Engineer: The surface our binder covers is a stretch of strands and neighbouring loops on the type IV secretion system putative lipoprotein VirB7, from Gammaproteobacteria.

The target sequence: MKRIIIALSAILVLSGCASTKSVDVMTTEKIAGPKVIAIAGDRGAWVFEIEKRIKKDGFTIKRAVSQQEVTQVVAPGKTATFNEATARYVLNIQGYAPNNKMQRCYGGGYNFDYIDAELVDLVDNKTVFHYSNSGYSEGCQPMSGTIFGDIANILNQAWK

The starting design, a helical minibinder of 70 residues: SEEEEALENYLKRLENLLRQFERWAKSLSPEERQDYLERMKHLGKRIISKHPQFREEVEELLRKAEKIVQ

How do they meet?

Analyst: All structures and binding effects here are inferred by computation, not measured. The binder's Tyr10, His42, Leu43 and Arg46 gather around target Tyr114. Its Arg13 and Arg39 form salt bridges with target Asp113, and its Arg46 forms one with target Asp116.

Engineer: In helix 1, binder Leu11 has no lasting target contact. What does p.Leu11Phe do?

Analyst: It scores below the starting design and yields no reliable pose. The larger ring may disturb the binder's own packing. The start remains the working design.

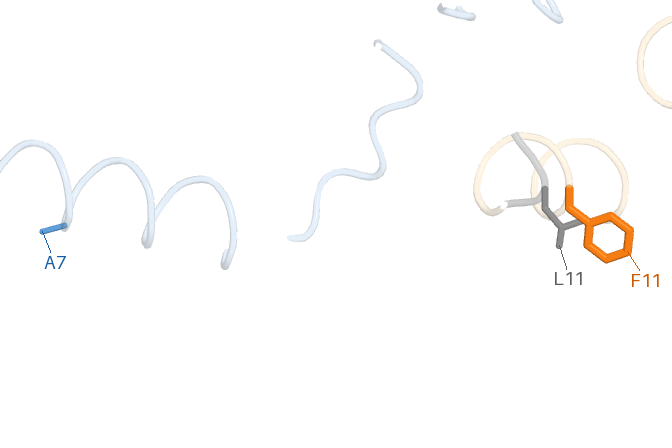
The change p.Leu11Phe with target Ala7, showing the old side chain in gray, the new in orange and the target in blue. Only one of the repeated predictions is pictured each time, with dashes for its possible hydrogen bonds; a bond that most other predictions lack is treated as absent in the text.

Engineer: What about p.Glu5Lys + p.Asp35Tyr + p.Arg46His? Only Arg46, in helix 2, steadily engages the target, at Tyr114 and Asp116.

Analyst: This is predicted to strengthen binding greatly and becomes the working design. The pose shifts. Binder Lys5 hydrogen-bonds to the backbone of target Lys21, binder Tyr35 rests on target Asn100, and binder His46 lies against target Gln94 and Tyr114 while hydrogen-bonding to Asp116. Recruiting two idle positions probably helps, though no single change can take the credit.

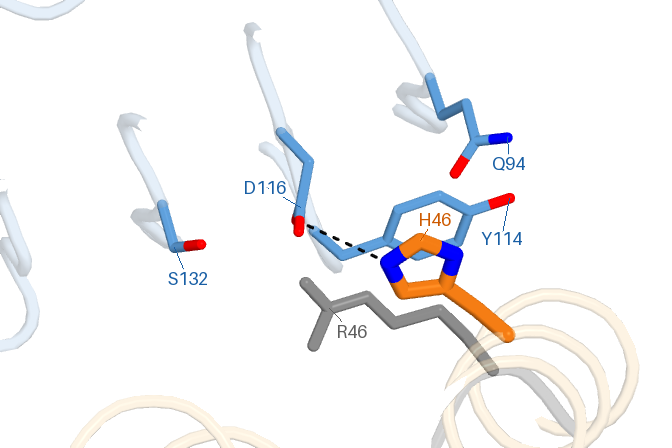
The change p.Arg46His among target Gln94, Tyr114, Asp116 and Ser132.

Engineer: Consider p.Asn9Tyr + p.Arg39Trp. Binder Asn9 hydrogen-bonds to the backbone of target Thr20, while binder Arg39 touches target Tyr96 and Pro98 and pairs with Asp113.

Analyst: The variant scores far below the working design and cannot be placed with confidence. Tryptophan cannot supply the salt bridge, and both new rings may be too bulky.

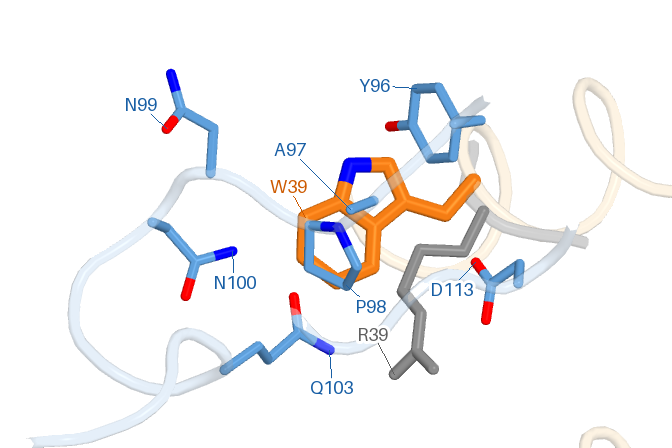
The change p.Arg39Trp near target Tyr96, Pro98 and Asp113.

Engineer: Binder His42, in helix 2, leans on target Tyr96. How does p.His42Pro fare?

Analyst: It is predicted to weaken binding and is dropped. Proline still meets target Tyr96, but binder Arg39 loses that ring, while binder Tyr35 gains a hydrogen bond to target Asn100. Proline may bend the helix unfavorably in this particular sequence.

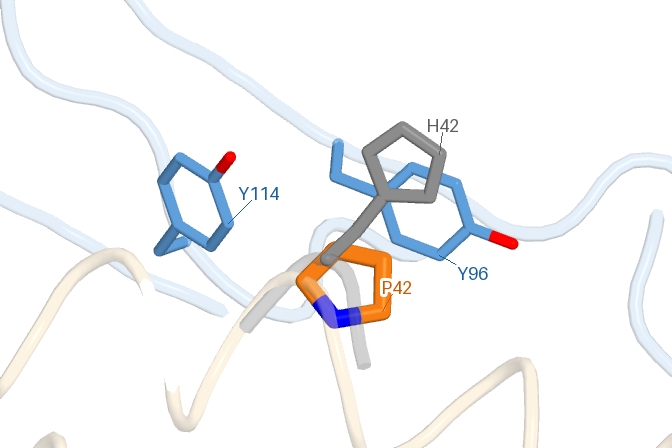
The change p.His42Pro beside target Tyr96 and Tyr114.

Engineer: And p.Glu2Leu + p.His42Tyr + p.His46Phe? Binder Glu2 hydrogen-bonds to target Ser22, and the histidines cover target Tyr96, Gln94, Tyr114 and Asp116.

Analyst: Together they are predicted to destabilize the complex severely, and no dependable pose emerges. Leucine and phenylalanine cannot make the side-chain hydrogen bonds to target Ser22 and Asp116, which may be the cost.

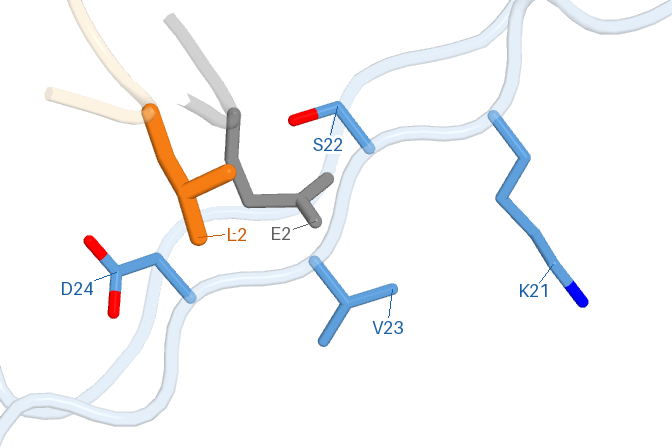
The change p.Glu2Leu alongside target Ser22, Val23 and Asp24.

Engineer: Binder Leu17, in helix 1, only grazes target Asp113. What comes of p.Leu17Ile?

Analyst: It scores above the working design and is carried forward. Isoleucine also just brushes target Asp113, and binder Leu43 loses its contact with that residue. The contacts do not explain the gain.

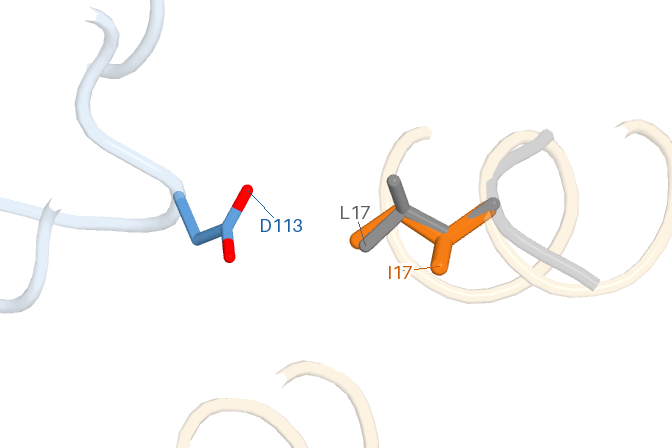
The change p.Leu17Ile with target Asp113.

Engineer: Take p.Tyr10Trp. This helix 1 tyrosine lies on target Tyr114 and hydrogen-bonds to target Asp116 and the backbones of Ile115 and Asn133.

Analyst: Binding is predicted to weaken sharply, with no trustworthy placement. The indole is probably too large here, and it lacks tyrosine's polar tip for reaching target Asp116.

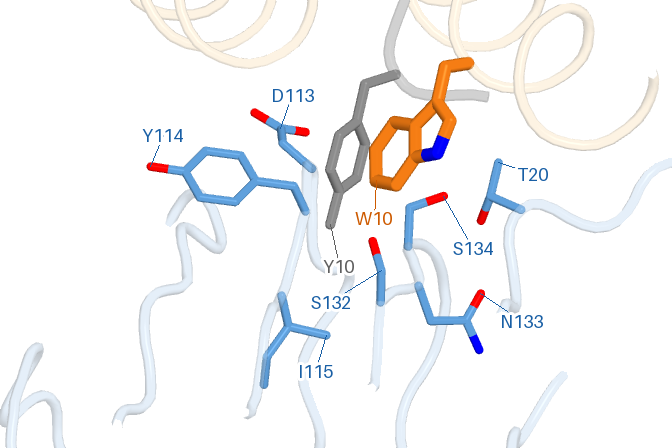
The change p.Tyr10Trp among target Tyr114, Ile115 and Asn133.

Engineer: How about p.Glu2Arg + p.Lys5Tyr + p.Glu38Arg? Binder Glu2 contacts target Ser22 through Asp24, binder Lys5 bonds to the backbone of target Lys21, and binder Glu38 skims target Tyr96.

Analyst: That scores far below the working design. Binder Arg2 makes a salt bridge with target Asp24, binder Tyr5 bonds to the backbone of target Ser19, and binder Arg38 stays marginal. The new charge pair apparently cannot repay the hydrogen bonds lost along target Lys21 to Val23.

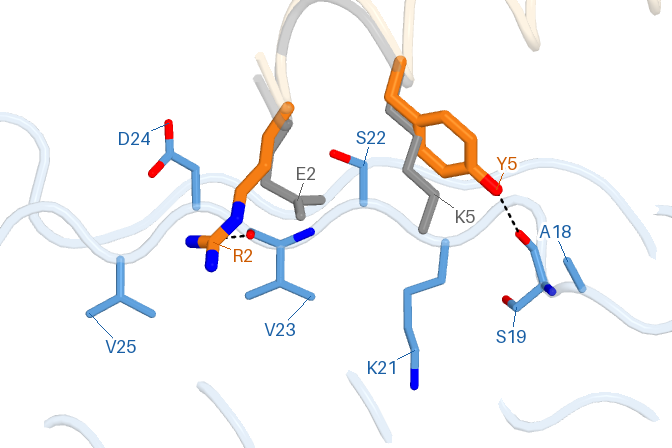
The changes p.Glu2Arg + p.Lys5Tyr along target Ser19, Lys21, Ser22 and Asp24.

Engineer: In helix 2, what does p.Arg39Met + p.Leu43Ser + p.His46Met do? The old residues' target partners include Asp113, Tyr114 and Asp116, respectively.

Analyst: It is predicted to destabilize the complex greatly, leaving the pose uncertain. Methionines are poor partners for aspartates, and serine offers the tyrosine ring little surface, so several supports probably go at once.

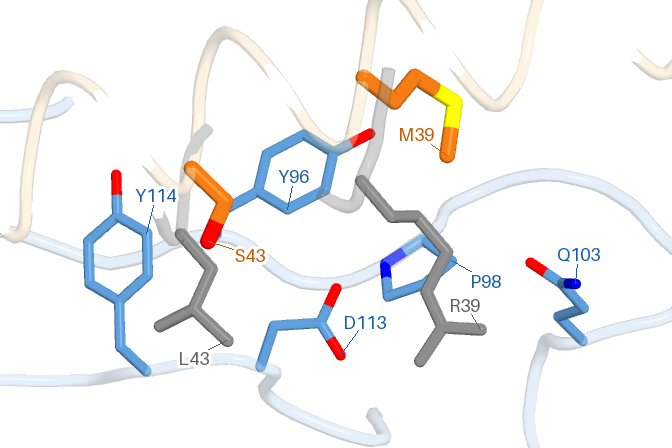
The changes p.Arg39Met + p.Leu43Ser facing target Tyr96, Pro98, Asp113 and Tyr114.

Engineer: Then p.Tyr10Lys + p.His42Pro? The tyrosine contacts target Tyr114, Asp116 and nearby backbone, and the histidine touches target Tyr96.

Analyst: This pair is predicted to stabilize the complex and joins the working design. Binder Lys10 forms a salt bridge with target Asp116, binder Pro42 sits on target Tyr96, and binder His46 gains a hydrogen bond to target Gln94, although binder Tyr35 and Arg39 lose some packing. A flexible cation plausibly suits this acidic spot. Proline alone scored lower earlier, so lysine may outweigh it, or its effect may depend on context.

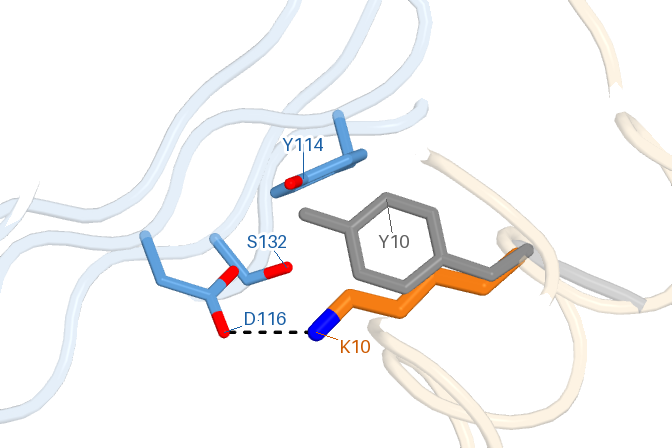
The change p.Tyr10Lys near target Tyr114, Asp116 and Ser132.

Engineer: Binder Glu31, in helix 2, scarcely reaches target Lys101. What happens with p.Glu31Gln?

Analyst: It scores about level with the working design, which keeps glutamate. Glutamine makes no persistent target contact, suggesting that this peripheral charge matters little.

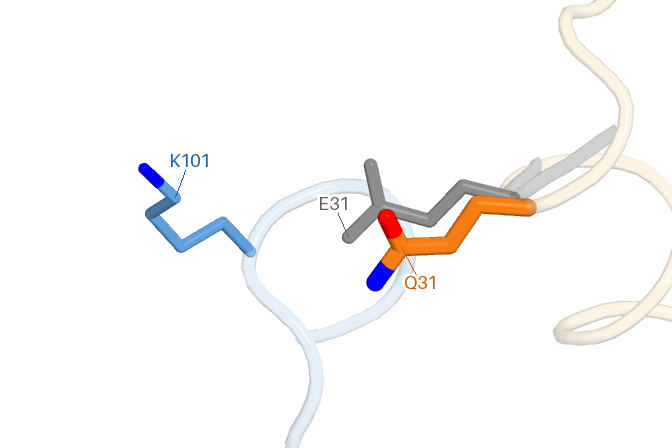
The change p.Glu31Gln with target Lys101.

Engineer: And p.Lys5Glu + p.Pro42His? The lysine bonds to the backbone of target Lys21, and the proline rests on target Tyr96.

Analyst: These reversions are predicted to weaken binding greatly. Histidine keeps the ring contact, but binder Glu5 finds no steady partner. Binder Asn9 also loses its bond to target Thr20, and binder Glu2 its packing on target Val23. A looser helix 1 is a likely cause, though the changes are not separated.

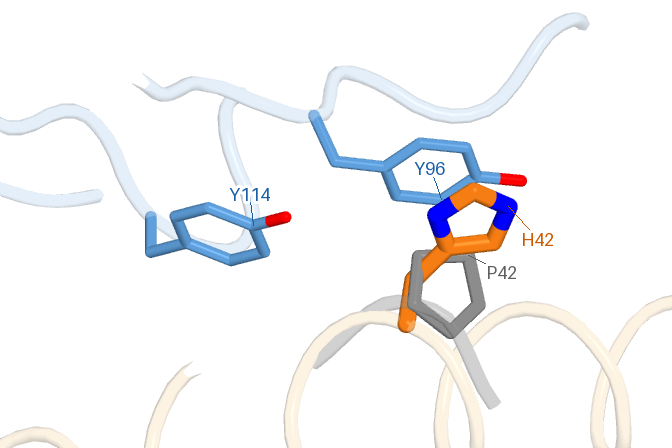
The change p.Pro42His beside target Tyr96 and Tyr114.

Engineer: Consider p.Glu31Lys + p.Arg39Tyr + p.His46Phe. The glutamate brushes target Lys101, the arginine pairs with target Asp113, and the histidine hydrogen-bonds to target Gln94 and Asp116.

Analyst: The variant scores far below the working design, without a credible pose. Both target aspartates lose a partner to an uncharged ring, which probably hurts.

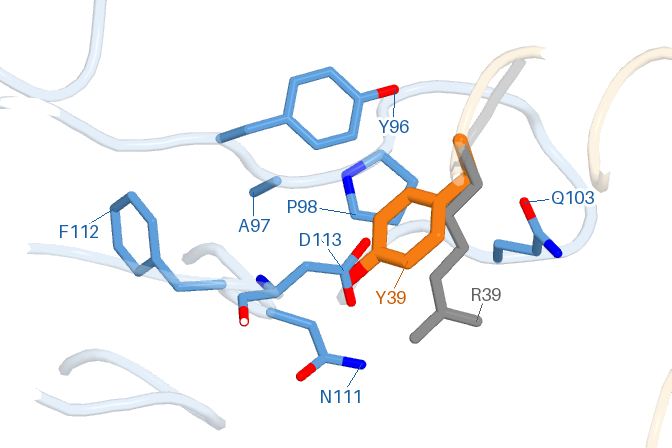
The change p.Arg39Tyr among target Tyr96, Pro98 and Asp113.

Engineer: What of p.Lys10Phe + p.His46Arg + p.Lys50Arg? Binder Lys10 and His46 both engage target Asp116, while binder Lys50 lightly touches target Gln94, Asp116 and Glu118.

Analyst: The set is predicted to destabilize the complex heavily, and its placement is unresolved. Phenylalanine removes a salt bridge, a plausible cause. Arginine at binder position 46 paired with target Asp116 at the start, so it can fit in some settings.

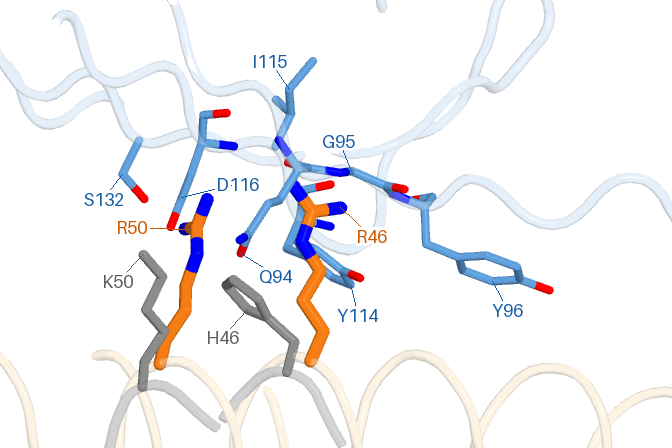
The changes p.His46Arg + p.Lys50Arg near target Gln94, Tyr114 and Asp116.

Engineer: Binder Asn9, in helix 1, hydrogen-bonds to the backbone of target Thr20. How does p.Asn9Leu compare?

Analyst: It scores below the working design. Leucine lies against that threonine, and binder His46 stops packing against target Gln94. With side chains so similar in size, the lost amide hydrogen bond is the likely reason.

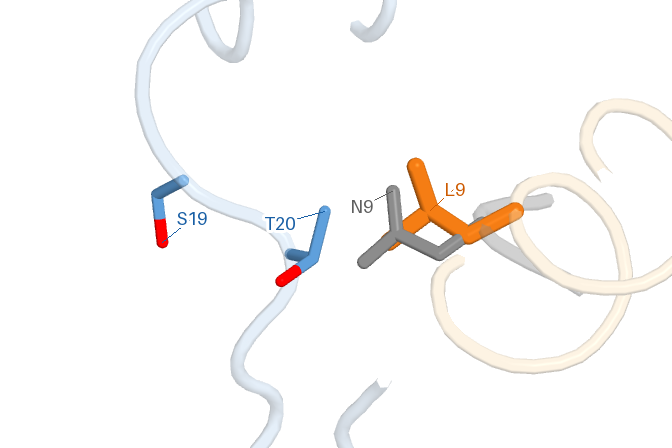
The change p.Asn9Leu beside target Ser19 and Thr20.

Engineer: And p.Asn9Ser + p.Glu32Asp + p.Tyr36Leu? The asparagine bonds to target Thr20, and the other two, in helix 2, press against target Met102.

Analyst: Binding is predicted to weaken substantially, and no pose is convincing. All three side chains shorten, so they may fall short of the target's loops.

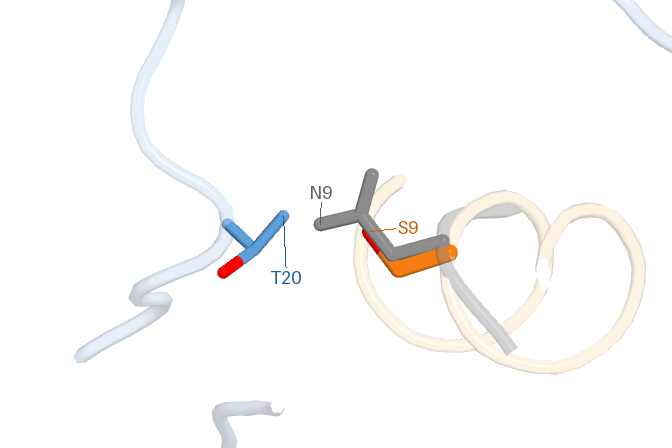
The change p.Asn9Ser with target Thr20.

Engineer: Take p.Tyr36Glu + p.Leu43Phe + p.Glu57Ile. The tyrosine touches target Met102, the leucine touches target Tyr114, and the glutamate, in helix 3, has no regular target partner.

Analyst: This scores far below the working design, with no settled pose. Glutamate may be too polar for the methionine, and phenylalanine may crowd target Tyr114.

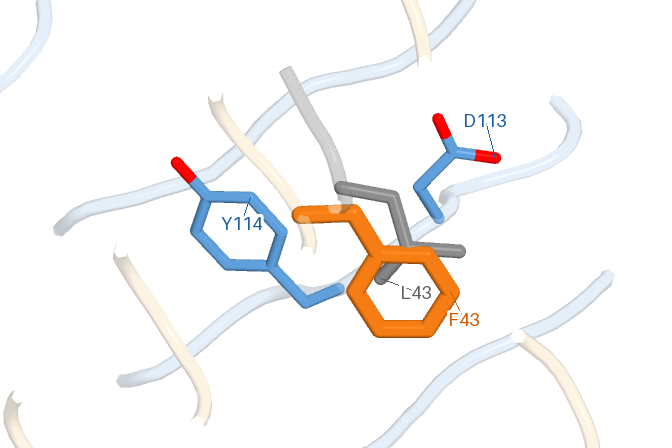
The change p.Leu43Phe facing target Asp113 and Tyr114.

Engineer: What about p.Glu2Lys + p.Ile17Pro + p.Glu31Asp? Binder Glu2 hydrogen-bonds to target Ser22, while the others graze target Asp113 and Lys101, respectively.

Analyst: They are predicted to destabilize the complex severely, and the binder's position is unclear. Proline may disrupt helix 1, and lysine may forfeit glutamate's side-chain bond.

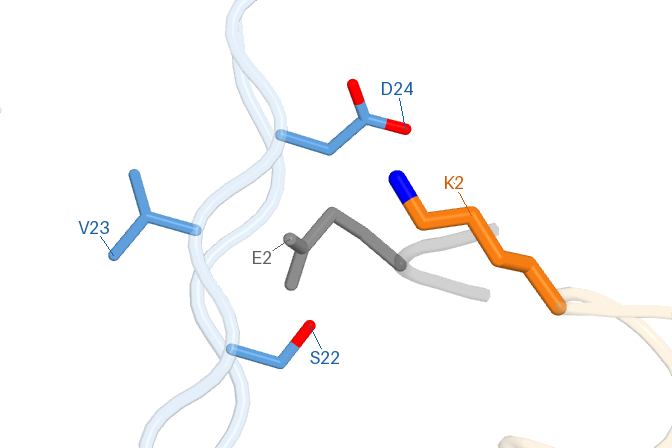
The change p.Glu2Lys alongside target Ser22, Val23 and Asp24.

Engineer: And p.Glu15Asp + p.Arg39Thr? Binder Glu15 has no stable target contact, while binder Arg39 lies on target Pro98 and pairs with Asp113.

Analyst: The pair scores far below the working design and lacks a reliable pose. Threonine cannot form the salt bridge, and both new residues favor helices less, so either change could contribute.

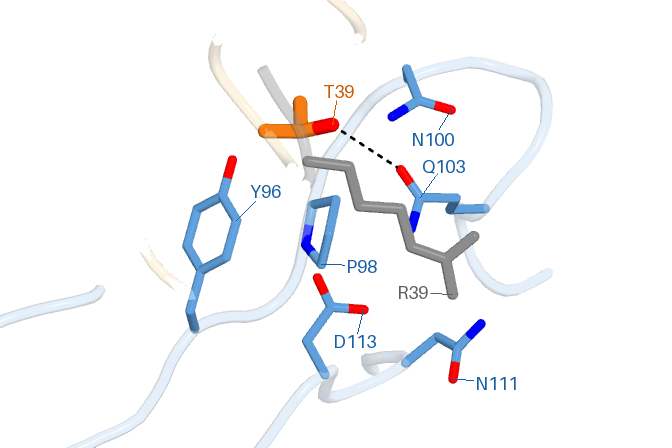
The change p.Arg39Thr near target Tyr96, Pro98 and Asp113.

Engineer: Which design comes out best overall?

Analyst: The one carrying p.Glu5Lys + p.Tyr10Lys + p.Leu17Ile + p.Asp35Tyr + p.His42Pro + p.Arg46His. It scores far above the start, and its interface is confidently predicted.

Its sequence: SEEEKALENKLKRLENILRQFERWAKSLSPEERQYYLERMKPLGKHIISKHPQFREEVEELLRKAEKIVQ

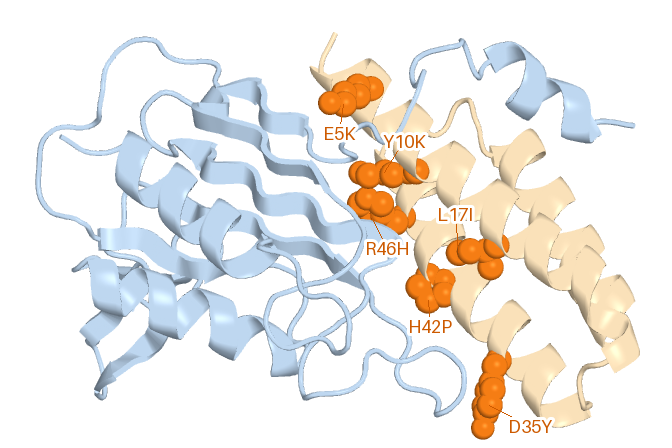
The whole final complex, with the target pale blue, the binder pale orange and side chains that differ from the start as orange spheres.

Engineer: What does this target want from a binder?

Analyst: The predictions favor cations and hydrogen-bonding partners at its two central aspartates: binder Arg13 and Arg39 for target Asp113, and binder Lys10 and His46 for target Asp116. Arg13 is never varied, so its case rests on contacts alone. They also favor polar side chains at binder Glu2, Lys5 and Asn9, which hydrogen-bond along target Thr20 to Ser22.

Packing completes the modelled interface, with binder Leu43 on target Tyr114, binder Glu32, Tyr35 and Tyr36 around target Met102, and binder Pro42 on target Tyr96, though that proline is favored only in a design that also has Lys10.

The predictions argue against tryptophan at binder position 10, phenylalanine at 11 and leucine at 9. They also disfavor removing the charge at 39 or making 46 nonpolar, although that evidence comes only from combined changes.